Q: An arginine stands beside a hydrophobic patch on the target, the crossover junction endodeoxyribonuclease RuvC. What does a 63-residue minibinder need in order to fit there?

The target sequence: MSPSLHEVNPLLRNNPRQAVLGVDPGLAATGFAVLEGPSLDRLRVLAQGTVRTDSTLPVSRRIGLLFDRLDALLSEYPVKGIALEDHFSRRASPGAGLMLGPVVGIVALLADRHGVPLLPISPRELKHRITGTGAASKEAVQNALSVWLGAGLRIGSTHEGDAMGLAFLGYSRMVAP

The starting binder: DVEEIKKLVKEFYKKYNKEYPIKNDEQFAKFFKEFVKEYGISKEVADNVYMVIYAAAYTLARQ

Here is the predicted structure of the unmutated complex.
């Protein structure tokens, strides 16, 4: 490799610290987590939370609020990719994607606007990566995530836990394949 | 203890990475199975530390 001959901005290349955003989509509650680190075994949480939208608002307003919050995350952190849970992919269940379409659509648009790849991940694949089995209960998934996180951070909701697992898998696939 | 699991993964990897290489998830599955067998790790514990083992093993394989 010729480090002195580059087509890209030198300040952006060879960044050893790379971040991935995990998103567990839901119009009422969207979980997010940003994991960052030099290697898969040294990831830290830069951000975690749940974006909740008031059900008394019009859907268009809820979509806008969700877009704004996720856009702010992508602007604040050096995200190299987005991992998204897709409960209703073509492989999971025909026709079921309409229930979560707006949030999936928002995330896809944001990935395009920020120039980062989007990795859709099934719930079964997520469970398998976290616990070694695709049939794990939500409690087993949460226990394994808590062990991996260790002391110092709590998972505020199952949505945040799923988002952390998604970011972990995204990092494994997109940053440290 | 997570740190102890990481130490065991490093020890096992140094000894057996040629026999159980980790270039993809199928190979990791074989590595994982032999790792838990070597150290007598129960199924319940193994499930709880799966991410820890996965992350440690792939980090070593990428060095």
């Amino acid at each position: 490799m010729s480090p002195s001959l580059h087509e890209v901005n030198p300040l952006l290349r060879n960044n050893p610290r790379q971040a991935v955003l995990g998103v567990d989509p839901g119009l009422a509650a969207t979980g997010f987590a940003v994991l960052e680190g030099p290697s898969l075994d040294r990831l830290r949480v830069l951000a975690q939370g749940t974006v909740r939208t008031d059900s008394t608002l019009p859907v268009s307003r809820r979509i806008g609020l969700l877009f704004d919050r996720l856009d702010a995350l992508l602007s604040e952190y050096p995200v190299k990719g987005i991992a998204l849970e897709d409960h209703f992919s073509r492989r999971a269940s025909p026709g079921a994607g309409l229930m979560l379409g707006p949030v999936v659509g928002i995330v896809a648009l944001l990935a395009d606007r920020h120039g980062v790849p989007l990795l859709p991940i099934s719930p079964r694949e997520l469970k398998h990566r976290i616990t070694g089995t695709g049939a794990a209960s939500k409690e087993a998934v949460q226990n394994a995530l808590s062990v991996w996180l260790g002391a110092g951070l709590r998972i505020g909701s199952t949505h945040e836990g799923d988002a952390m697992g998604l970011a972990f898998l995204g990092y494994s696939r997109m940053v440290a394949p | 203890d997570v740190e102890e699991i990481k130490k065991l993964v490093k020890e096992f990897y140094k000894k057996y990475n040629k026999e159980y290489p980790i270039k993809n998830d199928e190979q990791f599955a074989k590595f994982f199975k032999e790792f838990v067998k070597e150290y007598g790790i129960s199924k319940e514990v193994a499930d709880n530390v799966y991410m820890v083992i996965y992350a440690a093993a792939y980090t070593l394989a990428r060095q």

A: Every structure and outcome here comes from a model, with nothing measured in an assay. The binder lays its third helix across the patch, while its second helix reaches that arginine, the target's Arg129. Each variant is compared with the template, meaning the best design so far.

Q: The binder's Tyr54, in the third helix, rests against the target's Leu40, Arg129 and Phe168 and hydrogen-bonds to Ser172. Does Tyr54Phe lose or gain affinity?

A: It loses predicted affinity. The ring keeps those neighbours but cannot bond to Ser172, suggesting that a polar group helps here.

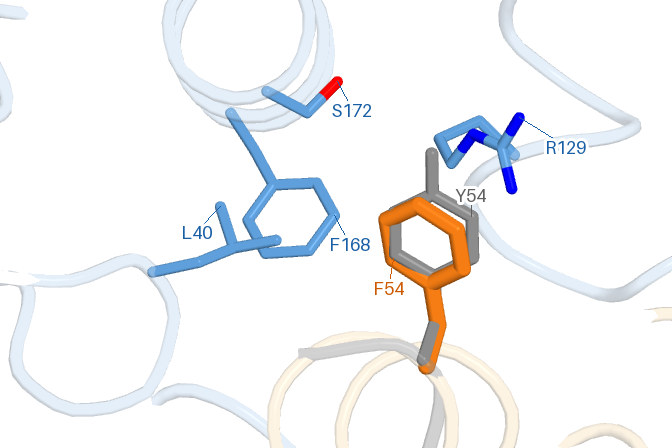
Tyr54Phe, with the old side chain gray, the new one orange, and the target's Leu40, Arg129, Phe168 and Ser172 blue. Only one of the repeated predictions is pictured each time, with dashes for its possible hydrogen bonds; the text goes by what most predictions agree on, which may be fewer bonds.

Q: A turn earlier, the binder's Tyr50 lies along the target's Arg129, Ile130, Thr131 and Gly132. Does Tyr50Ala strengthen, weaken or preserve binding?

A: It weakens it greatly, by this estimate. No reliable pose emerges, probably because a methyl group cannot cover that stretch.

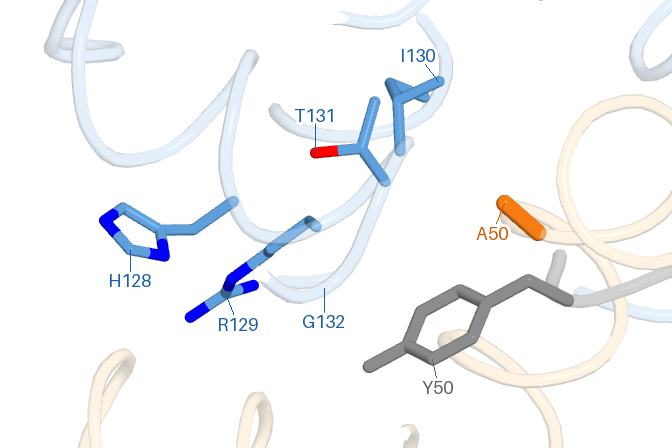
Tyr50Ala beside target residues His128 to Gly132.

Q: Further along the helix, Thr59 touches the target's Asp41 and hydrogen-bonds to its backbone and side chain. Your verdict on Thr59Glu: tighter, looser or the same?

A: Much looser, in the model, which cannot place the binder with confidence. Glutamate likely gives up those bonds while bringing negative charge to an aspartate.

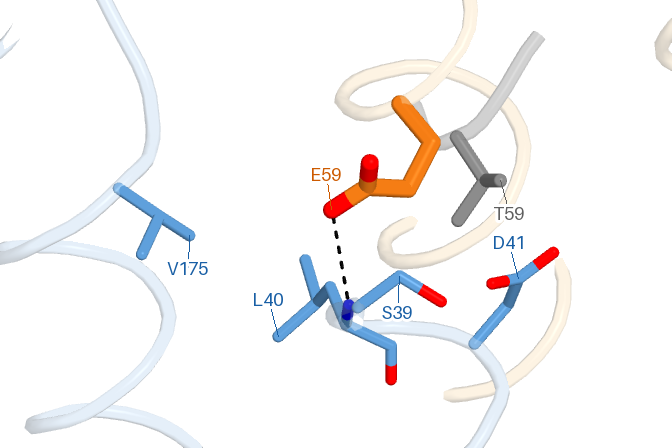
Thr59Glu with the target's Ser39, Leu40 and Asp41.

Q: The binder's Met51 nestles among the target's Ile130, Leu145, Trp148 and Phe168. How would Met51Ile change the interaction?

A: It is predicted to weaken it. Isoleucine misses Leu145, and the binder's Tyr54 loses the target's Leu40. The shorter, branched side chain seems to reach less deeply into the pocket.

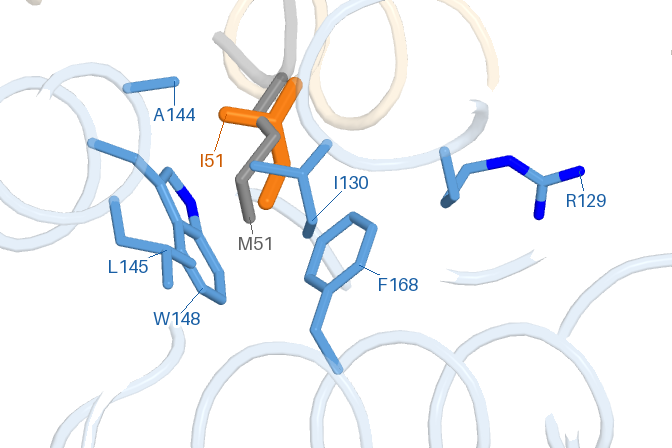
Met51Ile among the target's Ile130, Leu145, Trp148 and Phe168.

Q: Back at the binder's Tyr50, over the target's Arg129 to Gly132, does Tyr50Leu gain or lose affinity?

A: Predicted affinity falls sharply, and the pose is uncertain. Hydrophobic bulk alone apparently cannot replace tyrosine.

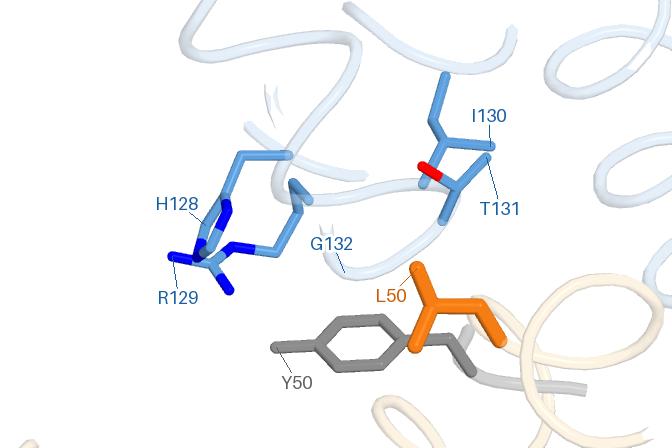
Tyr50Leu laid onto the template's pose, by target residues His128 to Gly132.

Q: Tyr54Leu replaces the binder's ring beside the target's Leu40, Arg129, Phe168 and Ser172. What is your best estimate?

A: Binding weakens greatly, by this estimate, with no dependable pose. Leucine offers neither the ring's reach nor a polar tip, which may be why it fares worse than phenylalanine.

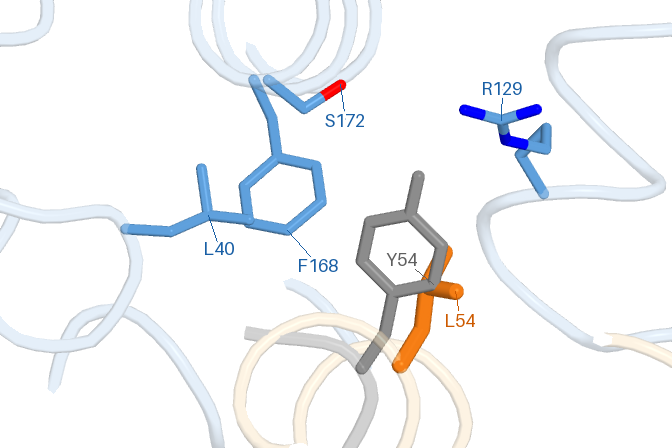
Tyr54Leu with the target's Leu40, Arg129, Phe168 and Ser172.

Q: Met51Arg changes the binder residue tucked against the target's Leu145 and Trp148. Tighter, looser or the same?

A: Far looser, as computed, and no convincing complex forms. Burying a charge among hydrophobic side chains is the likely cost.

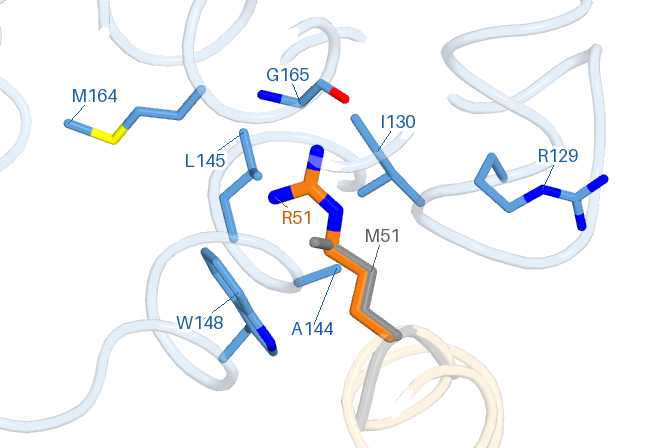
Met51Arg laid onto the template's pose, near the target's Ile130, Leu145 and Trp148.

Q: Asp47, on the binder's third helix, only grazes the target's Ile130, Thr131 and Ala144. How would Asp47Ser change the interaction?

A: It is predicted to strengthen it greatly, and this variant becomes the template. Serine brushes the same residues and Ala140, so contacts explain little. Perhaps it helps to remove a charge that has no partner at the edge of the patch.

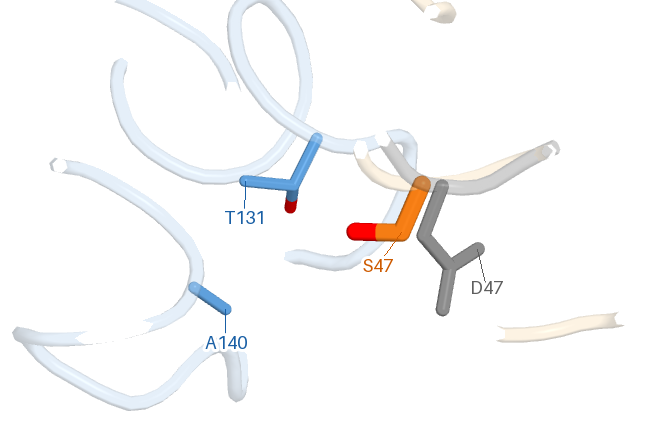
Asp47Ser near the target's Thr131 and Ala140.

Q: The binder's Ala55 sits against the target's Leu40, Asp41 and Phe168. Does Ala55Gln lose or gain affinity relative to the new template?

A: It loses a great deal, in the model. The binder shifts, with glutamine touching the target's Leu12 and Trp148 and bonding to Asp41. The binder's Asp25, Tyr50 and Tyr54 lose the target's Arg129, Ile130 and Leu40, respectively. There seems to be too little room for glutamine.

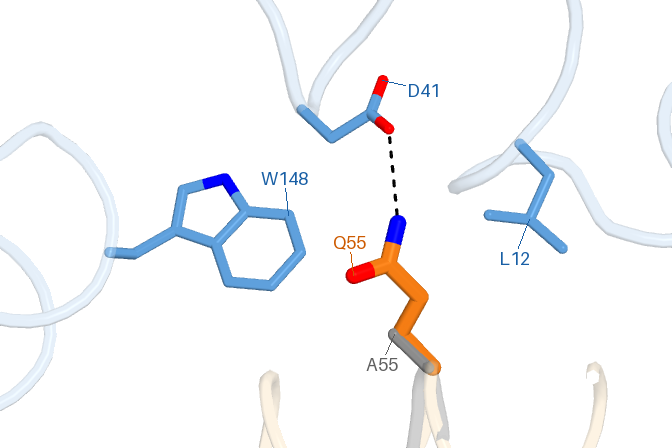
Ala55Gln, with the old binder laid onto the new pose, by the target's Leu12, Asp41 and Trp148.

Q: The binder's new Ser47 lightly touches the target's Ile130, Thr131, Ala140 and Ala144. Does Ser47Thr strengthen, weaken or preserve binding?

A: It roughly preserves it, by this estimate, so serine stays. Threonine settles against Thr131, and either small, neutral side chain appears acceptable.

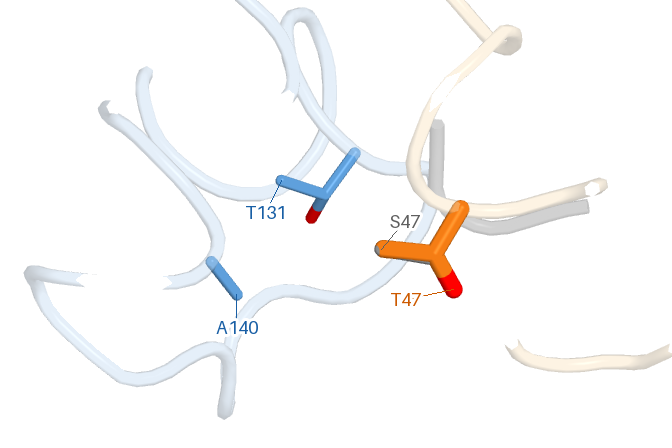
Ser47Thr near the target's Thr131 and Ala140.

Q: Lys6, on the binder's first helix, just reaches the target's Asp41. Your verdict on Lys6Tyr?

A: Much looser, as predicted. Tyrosine leans on Asp41 and bonds to its backbone, so the contacts do not explain the loss.

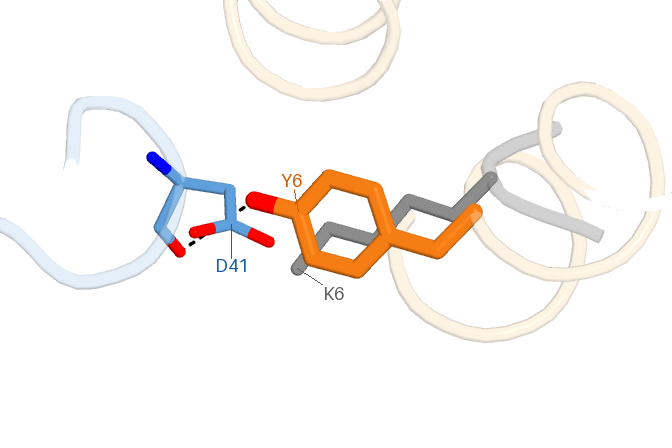
Lys6Tyr beside the target's Asp41.

Q: Asn48, on the binder's third helix, skims the target's Asn143, Ala144 and Val147. How would Asn48Phe change the interaction?

A: It is expected to weaken it greatly, although the ring rests on Asn143 and the binder's Lys6 gains a bond to the target's Asp41 backbone. This rim position may suit a polar residue better than a hydrophobic one.

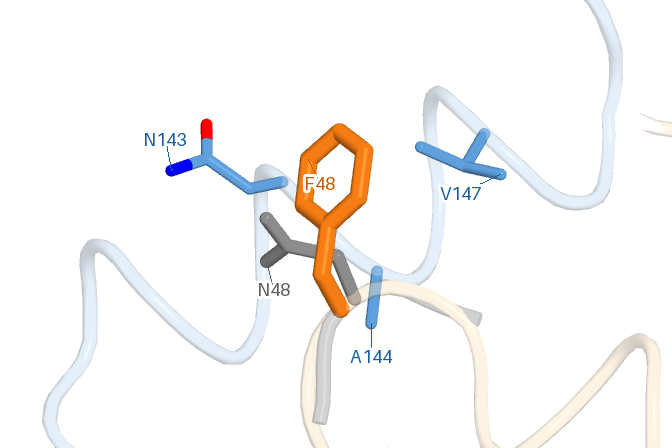
Asn48Phe with the target's Asn143, Ala144 and Val147.

Q: At the binder's Met51, enclosed by the target's Ile130, Leu145, Trp148 and Phe168, does Met51Gln gain or lose affinity?

A: Predicted affinity drops steeply, leaving no trustworthy pose. Glutamine is about as long as methionine, but its amide probably suits this oily pocket poorly.

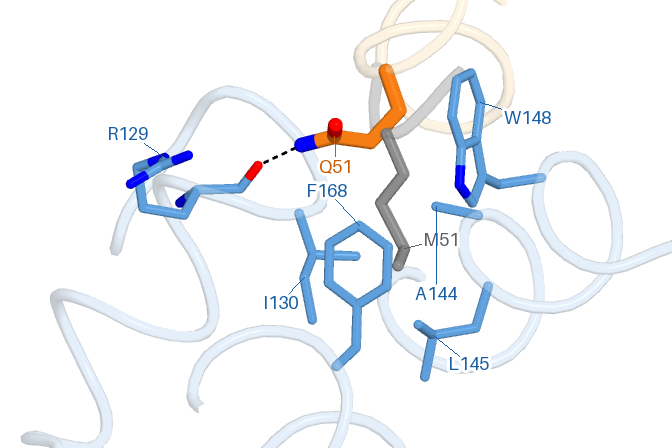
Met51Gln among the target's Ile130, Leu145, Trp148 and Phe168.

Q: And your best estimate for Met51Phe, in that same pocket?

A: Binding weakens greatly, by this estimate. The ring touches the same residues, while the binder's Arg62 loses its bond to the target's Pro177 backbone and Lys6 gains one to the target's Asp41 backbone. Contacts hardly account for so large a loss; a rigid ring may fit less well than flexible methionine.

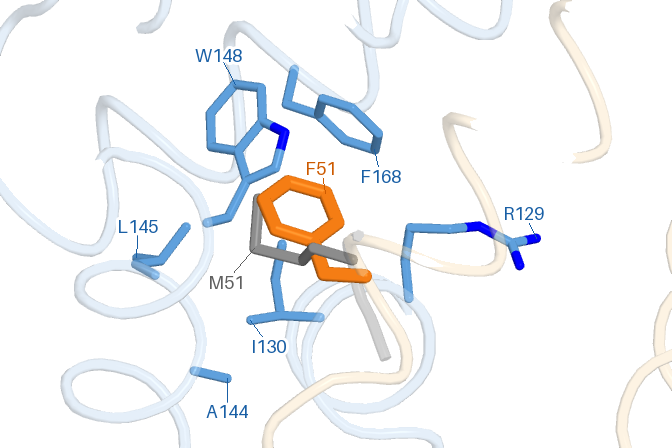
Met51Phe among the target's Ile130, Leu145, Trp148 and Phe168.

Q: Asp25, on the binder's second helix, forms a salt bridge with the target's Arg129. Is Asp25Leu tighter, looser or the same?

A: Far looser, in the model. Leucine still touches Arg129 but cannot pair with its charge, which is the likely cause. The binder's Arg62 also loses its bond to the target's Pro177.

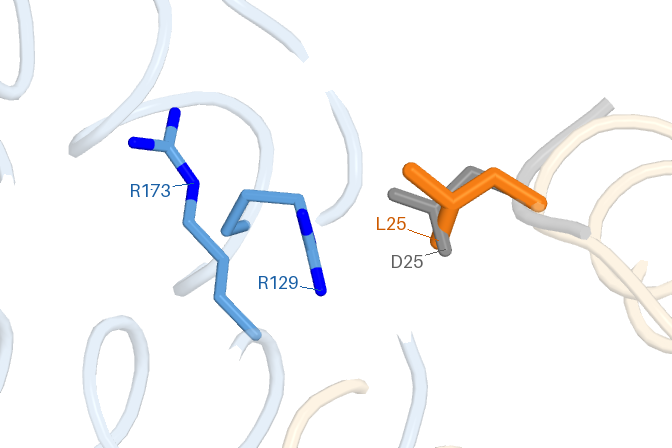
Asp25Leu with the target's Arg129 and Arg173.

Q: Tyr50Phe removes the hydroxyl from the binder's ring along the target's Arg129 to Gly132. How would that change the interaction?

A: It is predicted to weaken it greatly, with the binder's placement left in doubt. The hydroxyl therefore seems to matter, though the template's contacts do not show why.

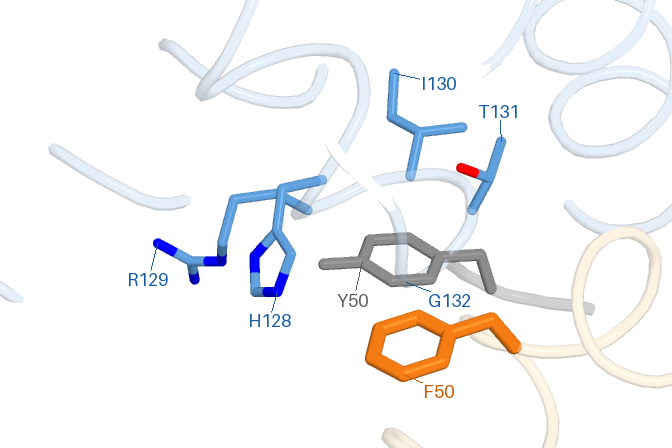
Tyr50Phe beside target residues His128 to Gly132.

Q: Where the binder's Asn48 skirts the target's Asn143, Ala144 and Val147, does Asn48Leu lose or gain affinity?

A: It loses much of its predicted affinity and has no reliable pose. As with phenylalanine, a hydrophobic side chain seems ill suited to this rim.

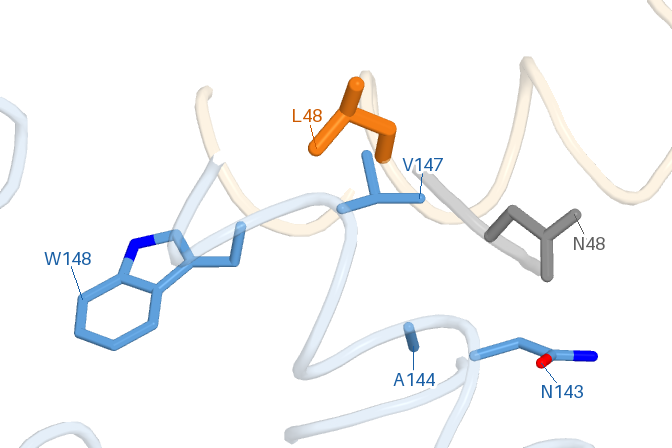
Asn48Leu laid onto the template's pose, near the target's Asn143, Ala144 and Val147.

Q: In the current template, the binder's Tyr54 lies against the target's Leu40, Arg129 and Phe168. Does Tyr54Gln strengthen, weaken or preserve binding?

A: It roughly preserves it, by this estimate, and tyrosine stays. Glutamine touches Phe168 and hydrogen-bonds to the backbone and side chain of Arg129. Those bonds, unavailable to leucine or phenylalanine, may make up for the missing ring.

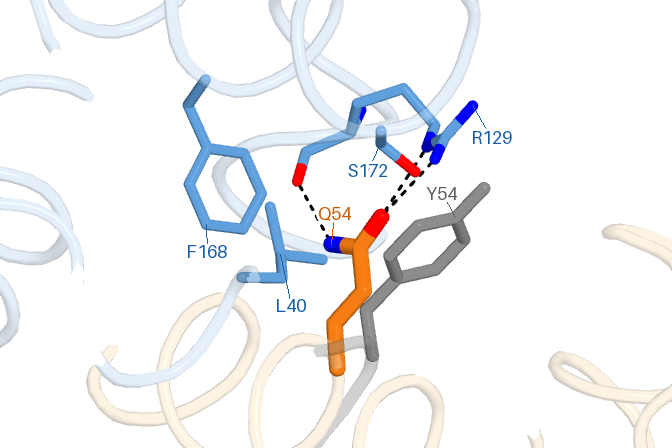
Tyr54Gln with the target's Leu40, Arg129, Phe168 and Ser172.

Q: Ala29, on the binder's second helix, has no lasting contact with the target. Your verdict on Ala29Asp?

A: Tighter, as predicted, and the mutation joins the template. Aspartate hydrogen-bonds to the target's His128 and forms a salt bridge with Arg129. That arginine loses the binder's Tyr54 but gains packing and a backbone hydrogen bond with its Asp25. The added pairing probably outweighs Asp25's new closeness to the target's like-charged Glu125.

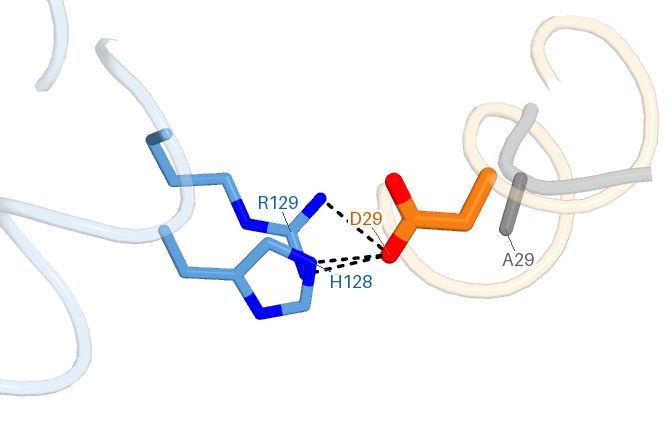
Ala29Asp with the target's His128 and Arg129.

Q: Which variant ranks best overall?

A: The one carrying Asp47Ser and Ala29Asp. It is predicted to bind far better than the start, with a confidently modelled interface.

Its sequence: DVEEIKKLVKEFYKKYNKEYPIKNDEQFDKFFKEFVKEYGISKEVASNVYMVIYAAAYTLARQ

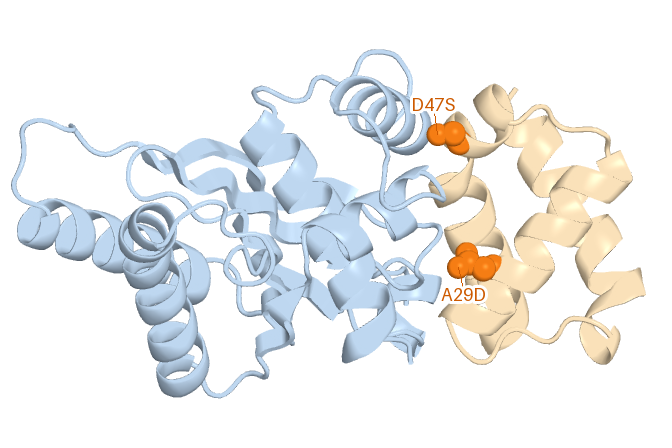
The final complex, with the target pale blue, the binder pale orange, and the binder's Ser47 and Asp29 as orange spheres.

Q: What does this target want from a binder?

A: The predictions favor a closely fitted third helix. On the binder, Met51 fills the hydrophobic pocket, Val52 rests on the target's Trp148, and Ala55 stays small. Tyr50 needs its hydroxyl as well as its ring, and in the final model it hydrogen-bonds to the target's Arg129. Position 54 does best with a side chain that both packs and hydrogen-bonds, tyrosine or glutamine.

Around that core, they favor binder aspartates at 25 and 29 facing the target's Arg129, and serine or threonine at 47, where the final serine bonds to the target's Thr131 backbone. The binder's Thr59 holds the target's Asp41, and its Arg62 reaches the target's C-terminal backbone.

They disfavor charged, polar, branched or aromatic replacements for Met51, bulk at 55, acids at 47 or 59, hydrophobic residues at 25 or 48, and tyrosine at 6.